User: The target is a bacterial protein annotated as a predicted transcriptional regulator, possibly a single domain of it.

Target sequence: MEKKNVSKGDIAIGQRIRKIREEKSMTQKKLAEKVMVSPSSITRLESGQTMVSVFTIIKIAEVLNTSISFLLSGDEDDLNKSDILEIAKKLDRCTTEQREILLQSFGNILDAFFLS

Starting nanobody, numbered sequentially: EVQLVESGGGLVQPGGSLRLSCAASGYTFSLLILGWYRQAPGKGREFVAAIYGEDYTNYADSVKGRFTISRDNSKNTVYLQMNSLRAEDTAVYYCAATKMFSSSDIYWGQGTQVTVSS

Here is the predicted structure of the unmutated complex.
Amino acid sequence: MEKKNVSKGDIAIGQRIRKIREEKSMTQKKLAEKVMVSPSSITRLESGQTMVSVFTIIKIAEVLNTSISFLLSGDEDDLNKSDILEIAKKLDRCTTEQREILLQSFGNILDAFFLS
Amino acid sequence: EVQLVESGGGLVQPGGSLRLSCAASGYTFSLLILGWYRQAPGKGREFVAAIYGEDYTNYADSVKGRFTISRDNSKNTVYLQMNSLRAEDTAVYYCAATKMFSSSDIYWGQGTQVTVSS
Repeated sequence: MEKKNVSKGDIAIGQRIRKIREEKSMTQKKLAEKVMVSPSSITRLESGQTMVSVFTIIKIAEVLNTSISFLLSGDEDDLNKSDILEIAKKLDRCTTEQREILLQSFGNILDAFFLS
Repeated sequence: EVQLVESGGGLVQPGGSLRLSCAASGYTFSLLILGWYRQAPGKGREFVAAIYGEDYTNYADSVKGRFTISRDNSKNTVYLQMNSLRAEDTAVYYCAATKMFSSSDIYWGQGTQVTVSS
């Protein structure tokens, strides 16, 4: 019988996913549909039996409207932090022209702030 | 708007093989999670396979070892290689996509019929 490695970190991540999913009254099957994985994948993930790709975690965080940082760390402060994913979501809604203008403007602000 | 166009369905005998193709357009292909669902007559739509990024794949237990999902980023196309087909694989197969981030919406193709019959 092949034994899977299960870490305390994997169990904690799975428990946080389960808790948030249940708070939203969402079934494991419904989460699986929204993330595009098999239902058994969600069951194994929430019990900590399976490591999943970072892409799957990103999509789970999106579907559950929570932060990747909170899912990975459990730190309540991470629920309120802006992060790269949140910025990427906003940039994804922009046209290419708008995105370029925003990135240039952000760079100019940083240069001015840090005297670069 | 993400648009998906399936092809490759048809009639095959049990034990046969088919390869389904799905061309995606309207969004950056590398930022899509892509997959296949199927719906048999009188049943709900069920998950078949999905591919995340370059190499992470996920399969329904009923198709593991028989079906292989793959993607070709140069052609903006996802494939489902179906081997050892059985009568219970008969269904309309739908290509599905969701954006990696920014949305929980799933975009669906029109479907392609796969019929496994002697």

All structures and binding changes here are computed, not measured in a lab.

The first candidate puts asparagine in place of Ser104 in CDR3, which grazes target Lys34, Lys59, Glu62 and Val63. What happens?

Reply: Predicted affinity is about the same. Asn104 rests against target Val63, but that seems to add little, and the starting design remains the running best.

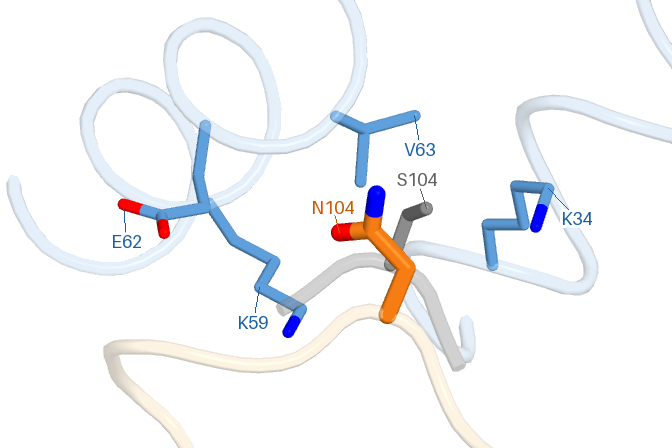
Asparagine in place of Ser104 near target Lys34, Lys59, Glu62 and Val63, with the old side chain gray, the new one orange and target residues blue. Throughout, dashed lines are the polar contacts of just the one model drawn; the text goes by what most predictions agree on, which may be fewer bonds.

User: What about asparagine in place of Leu34, a CDR1 residue that just brushes target Met36?

Reply: The model shows no real change in binding. Asn34 is equally peripheral, and contacts gained and lost elsewhere apparently cancel. The edit is dropped.

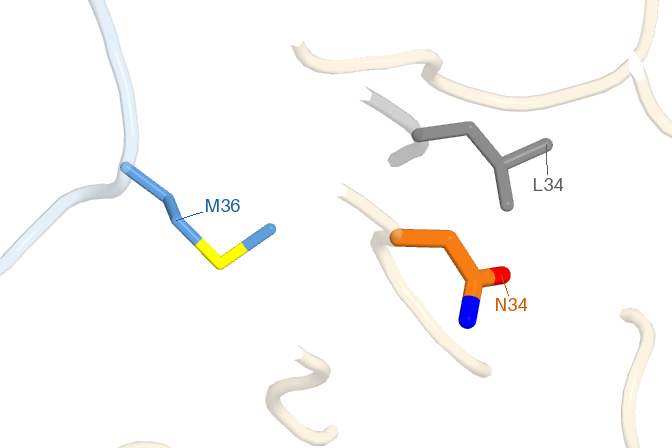
Asparagine in place of Leu34, beside target Met36.

User: Thr98 in CDR3 lies against target Met36 and Lys59, hydrogen-bonding to the lysine. And with proline in place of Thr98?

Reply: That is predicted to impair binding severely, so it is discarded. The model cannot place the nanobody reliably. Proline offers no polar group to target Lys59 and may distort the loop.

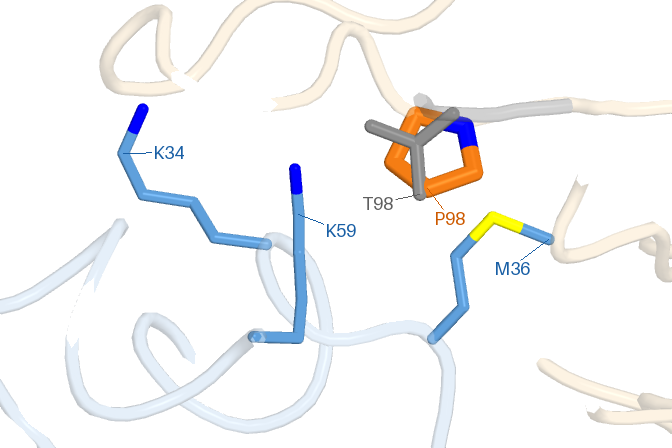
Proline in place of Thr98, overlaid on the earlier pose with target Lys34, Met36 and Lys59.

User: Next is aspartate in place of Ala50 in CDR2, with asparagine in place of Ser103 in CDR3. Ala50 skims target Met36, while Ser103's backbone hydrogen-bonds to target Lys59 and Glu62.

Reply: This candidate is far less likely to bind, by the model, and is rejected. No dependable pose emerges. Burying a charge beside the greasy methionine could be costly, though either edit might be responsible.

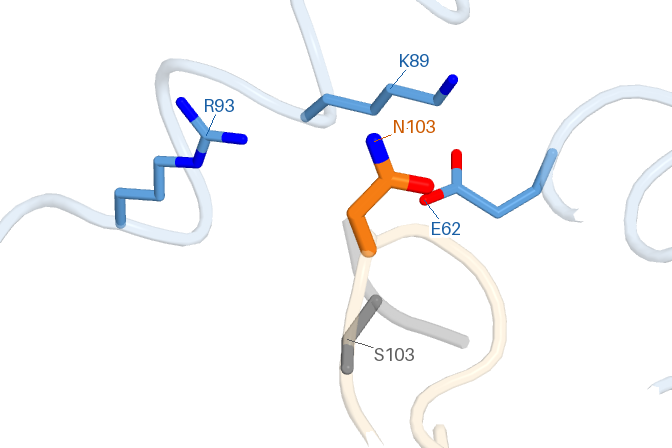
Asparagine in place of Ser103, overlaid on the earlier pose with target Glu62, Lys89 and Arg93.

User: How about aspartate in place of Thr98, the neighbor of target Met36 and Lys59?

Reply: Predicted affinity holds level. Asp98 forms a salt bridge with target Lys59, perhaps offset by the nanobody's Tyr27 and Phe101 leaving target Asp92 and Ala88, respectively. Threonine stays.

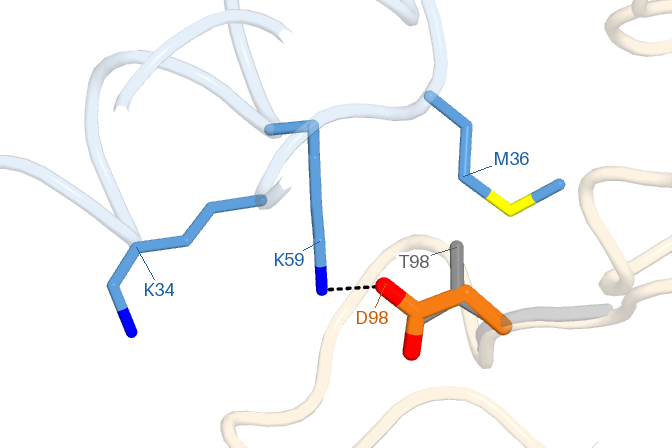
Aspartate in place of Thr98, with target Lys34, Met36 and Lys59.

User: Suppose we have asparagine in place of both Tyr27 in CDR1 and Lys99 in CDR3. The tyrosine touches and hydrogen-bonds to target Asp92, and the lysine's backbone bonds to target Lys59.

Reply: Binding is predicted to be essentially unchanged, so neither edit is kept. Asn27 has no lasting contact, suggesting that the link to target Asp92 is dispensable. Asn99 retains the backbone bond, which needs no particular side chain.

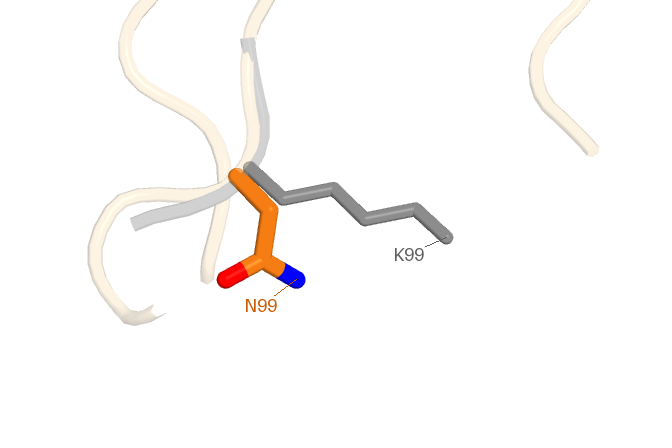
Asparagine in place of Lys99, with no target residue close enough to draw.

User: Now aspartate in place of Asn58 in CDR2, with glutamate in place of Lys99. Asn58 touches target Val37 and hydrogen-bonds to target Ser41 and the Ser38 backbone; Lys99 has its backbone bond to target Lys59.

Reply: Predicted affinity is higher, and this becomes the running best. The pose shifts. Asp58 keeps both hydrogen bonds and adds one to target Ser38's side chain, while Glu99 keeps the backbone bond. A carboxylate suits serine hydroxyls, and removing a positive charge near target Lys59 may help, but the two effects cannot be separated.

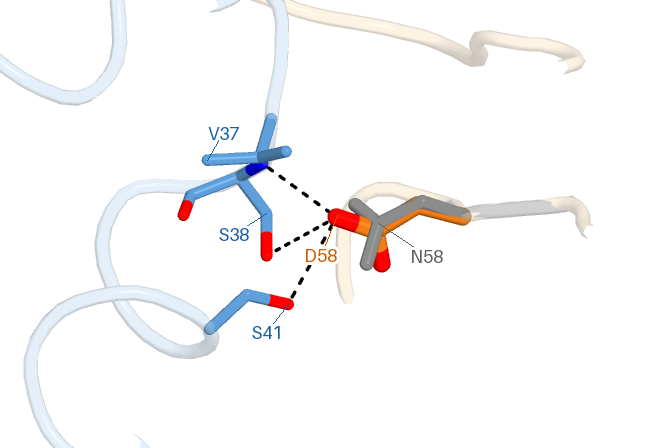
Aspartate in place of Asn58, with target Val37, Ser38 and Ser41.

User: Glu54 in CDR2 makes no persistent contact. What does aspartate in place of Glu54 do?

Reply: It is predicted to improve binding and joins the running best. Asp54 hydrogen-bonds to target Ser53 and lies against target Phe55, while the nanobody's Tyr52 gains contact with target Thr56. The shorter, less flexible side chain probably positions its carboxylate better.

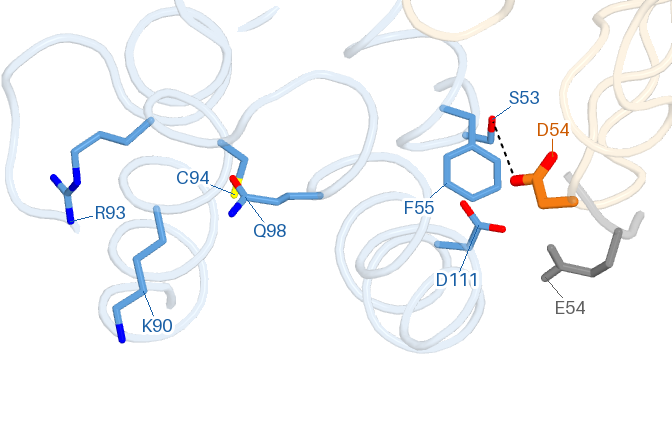
Aspartate in place of Glu54, with target residues including Ser53, Phe55 and Asp111.

User: And serine in place of Asp58, which hydrogen-bonds to target Ser38 and Ser41?

Reply: Predicted affinity is much lower, with no trustworthy pose, so aspartate stays. Serine may be too small to span those bonds or supply other contact instead.

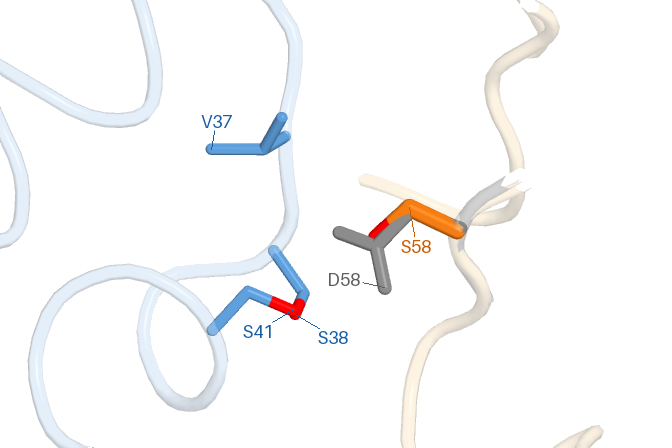
Serine in place of Asp58, overlaid on the earlier pose with target Val37, Ser38 and Ser41.

User: What of glutamine in place of Thr98, which still touches target Met36 and bonds to target Lys59?

Reply: By the model, it is about as likely to bind as the running best, and is not adopted. Gln98 leans on both residues and hydrogen-bonds to the backbone of target Lys34. This position seems to accept varied polar side chains.

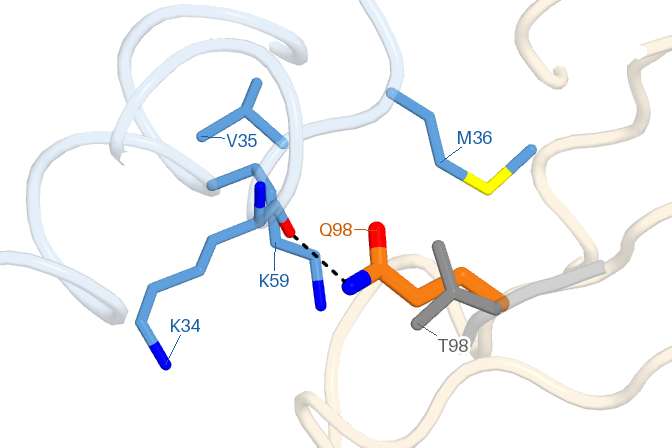
Glutamine in place of Thr98, with target Lys34, Val35, Met36 and Lys59.

User: Ala96, at the base of CDR3, sits against target Met36. What follows from glutamate in place of Ala96?

Reply: The edit is predicted to impair binding heavily and is discarded. The nanobody's placement becomes uncertain, probably because a larger, charged side chain fits poorly in the nonpolar space around the methionine.

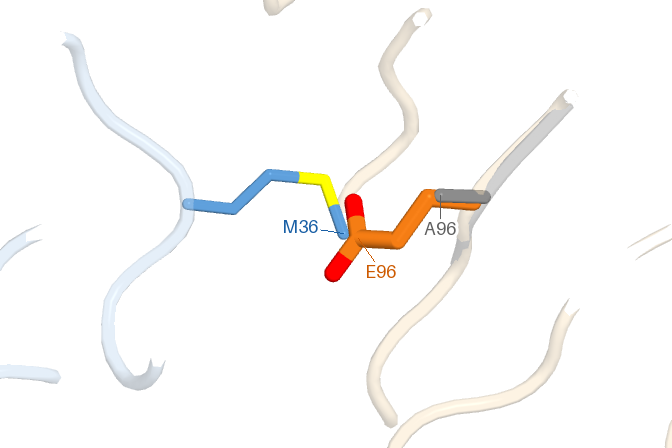
Glutamate in place of Ala96, overlaid on the earlier pose with target Met36.

User: Consider lysine in place of Asp54, with leucine in place of Ser103. Asp54 engages target Ser53 and Phe55, while Ser103 now only grazes target Lys59, Glu62 and Val63.

Reply: Predicted affinity is far lower, and both edits are dropped. Leu103 meets target Val63, but Lys54 finds no stable partner, and the nanobody's Tyr52 and Tyr56 lose contacts. Losing the aspartate's hold is a plausible cause, though leucine may contribute.

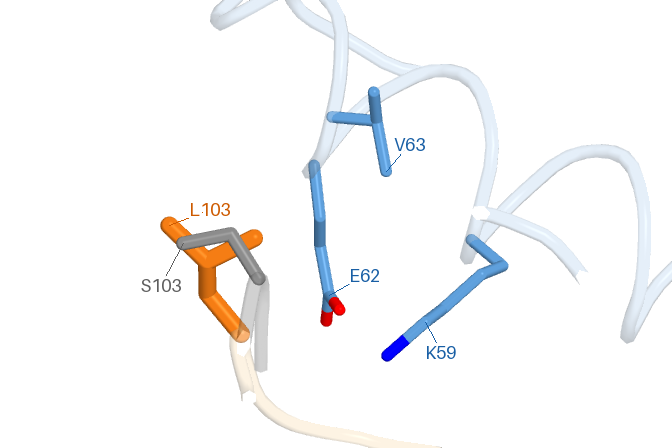
Leucine in place of Ser103, with target Lys59, Glu62 and Val63.

User: Gly53 in CDR2 has no consistent contact. How does proline in place of Gly53 fare?

Reply: It makes the nanobody more likely to bind, by the model, and enters the running best. Pro53 only brushes target Leu103, while the nanobody's Met100 gains contact with target Ile58 and Lys59. The benefit may be indirect, with proline stiffening the loop between Tyr52 and Asp54.

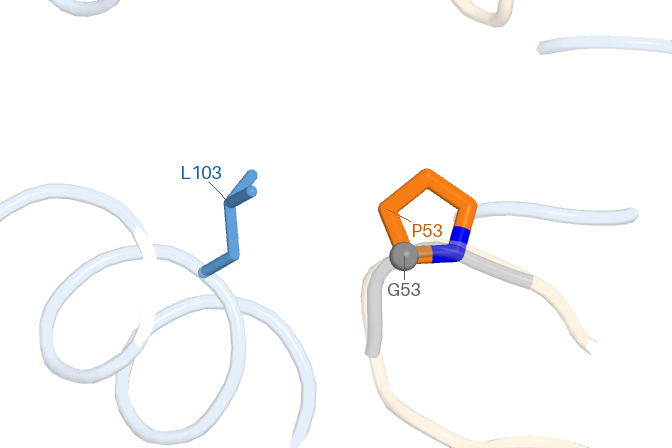
Proline in place of Gly53, near target Leu103.

User: What about tryptophan in place of Asp58, the partner of target Ser38 and Ser41?

Reply: Predicted affinity hardly moves, so Asp58 remains. In a shifted pose, Trp58 covers target Val37, Ser41, Leu45 and Thr56, hydrogen-bonding to the threonine. Its broad surface apparently makes up for the lost serine bonds.

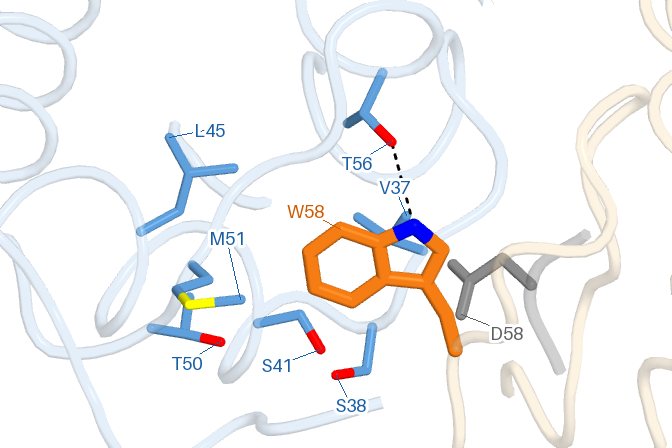
Tryptophan in place of Asp58, with target residues including Val37, Ser41, Leu45 and Thr56.

User: In CDR3, Ser102's backbone bonds to target Lys59, and Ser103 skims target Glu62. What happens with methionine in place of Ser102 and glycine in place of Ser103?

Reply: The pair is predicted to leave binding much as it is, and is not kept. Met102 only grazes target Glu62, while Gly103's backbone bonds to target Lys59 and Glu62. This stretch seems to work mainly through its backbone.

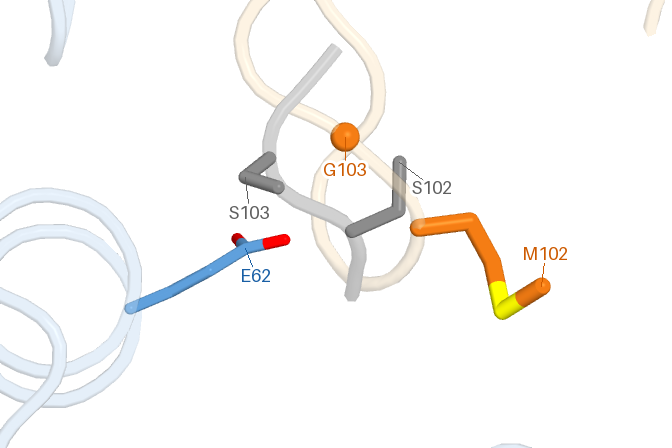
Methionine in place of Ser102 and glycine in place of Ser103, near target Glu62.

User: And alanine in place of Tyr59, a CDR2 residue in faint contact with target Ser38?

Reply: There is no appreciable change in predicted affinity, and tyrosine stays. Ala59 makes the same faint contact, so the ring probably contributes little.

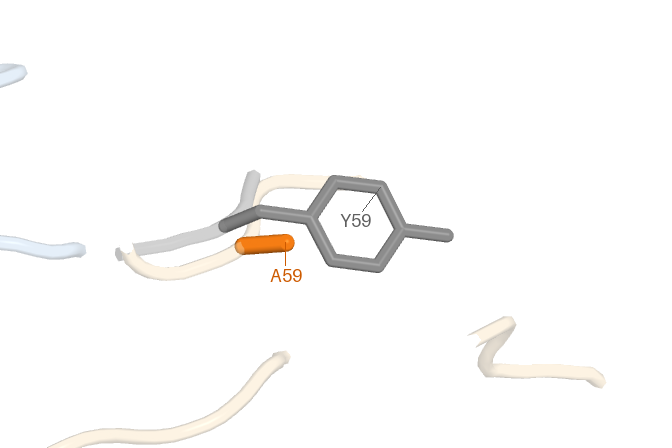
Alanine in place of Tyr59, with no target residue close enough to draw.

User: Take aspartate in place of Pro53, with tryptophan in place of Tyr56 in CDR2. The proline brushes target Leu103, and the tyrosine rests on target Val52 and Ser53.

Reply: This candidate is much less likely to bind, by the model, and is rejected. Its pose is unresolved. Aspartate may loosen the loop, or tryptophan may crowd the target; neither edit is examined alone.

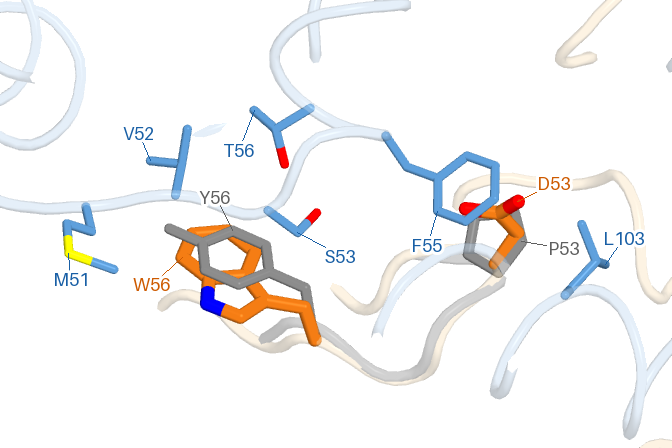
Aspartate in place of Pro53 and tryptophan in place of Tyr56, overlaid on the earlier pose with target residues including Val52, Ser53 and Leu103.

User: Which design is best overall?

Reply: The one carrying Pro53, Asp54, Asp58 and Glu99. Its predicted affinity is far higher than the starting design's, and its interface is modelled with confidence.

Final sequence: EVQLVESGGGLVQPGGSLRLSCAASGYTFSLLILGWYRQAPGKGREFVAAIYPDDYTDYADSVKGRFTISRDNSKNTVYLQMNSLRAEDTAVYYCAATEMFSSSDIYWGQGTQVTVSS

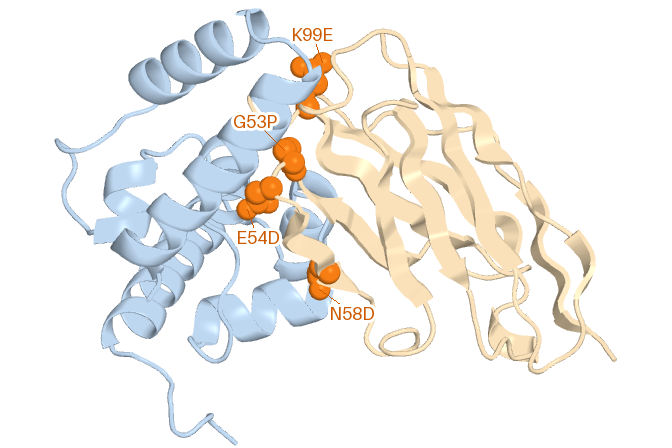
The final complex, with the target pale blue, the nanobody pale orange and the changed side chains as orange spheres.

User: What does this target want from a binder?

Reply: The predictions favor largely nonpolar surroundings for target Met36, supplied by the nanobody's Ile33, Phe47, Ala50, Ala96 and Ile106. The nanobody's Tyr52, Met100 and Phe101 cover target Phe55, with Phe101 also reaching target Ile58, Ile84, Ala88 and Leu91. Target Lys59 takes hydrogen bonds from the CDR3 backbone and Thr98, where other polar side chains also serve.

In CDR2, they favor rigid proline at 53, a short acidic side chain at 54 for target Ser53, and aspartate at 58 for target Ser38 and Ser41, with tryptophan a comparable alternative there. Glu99 is retained, but its own contribution is unknown.

They disfavor proline at 98, glutamate at 96 and serine at 58. Aspartate at 50 or 53, lysine at 54 and tryptophan at 56 also warrant caution, although each appears only alongside another edit.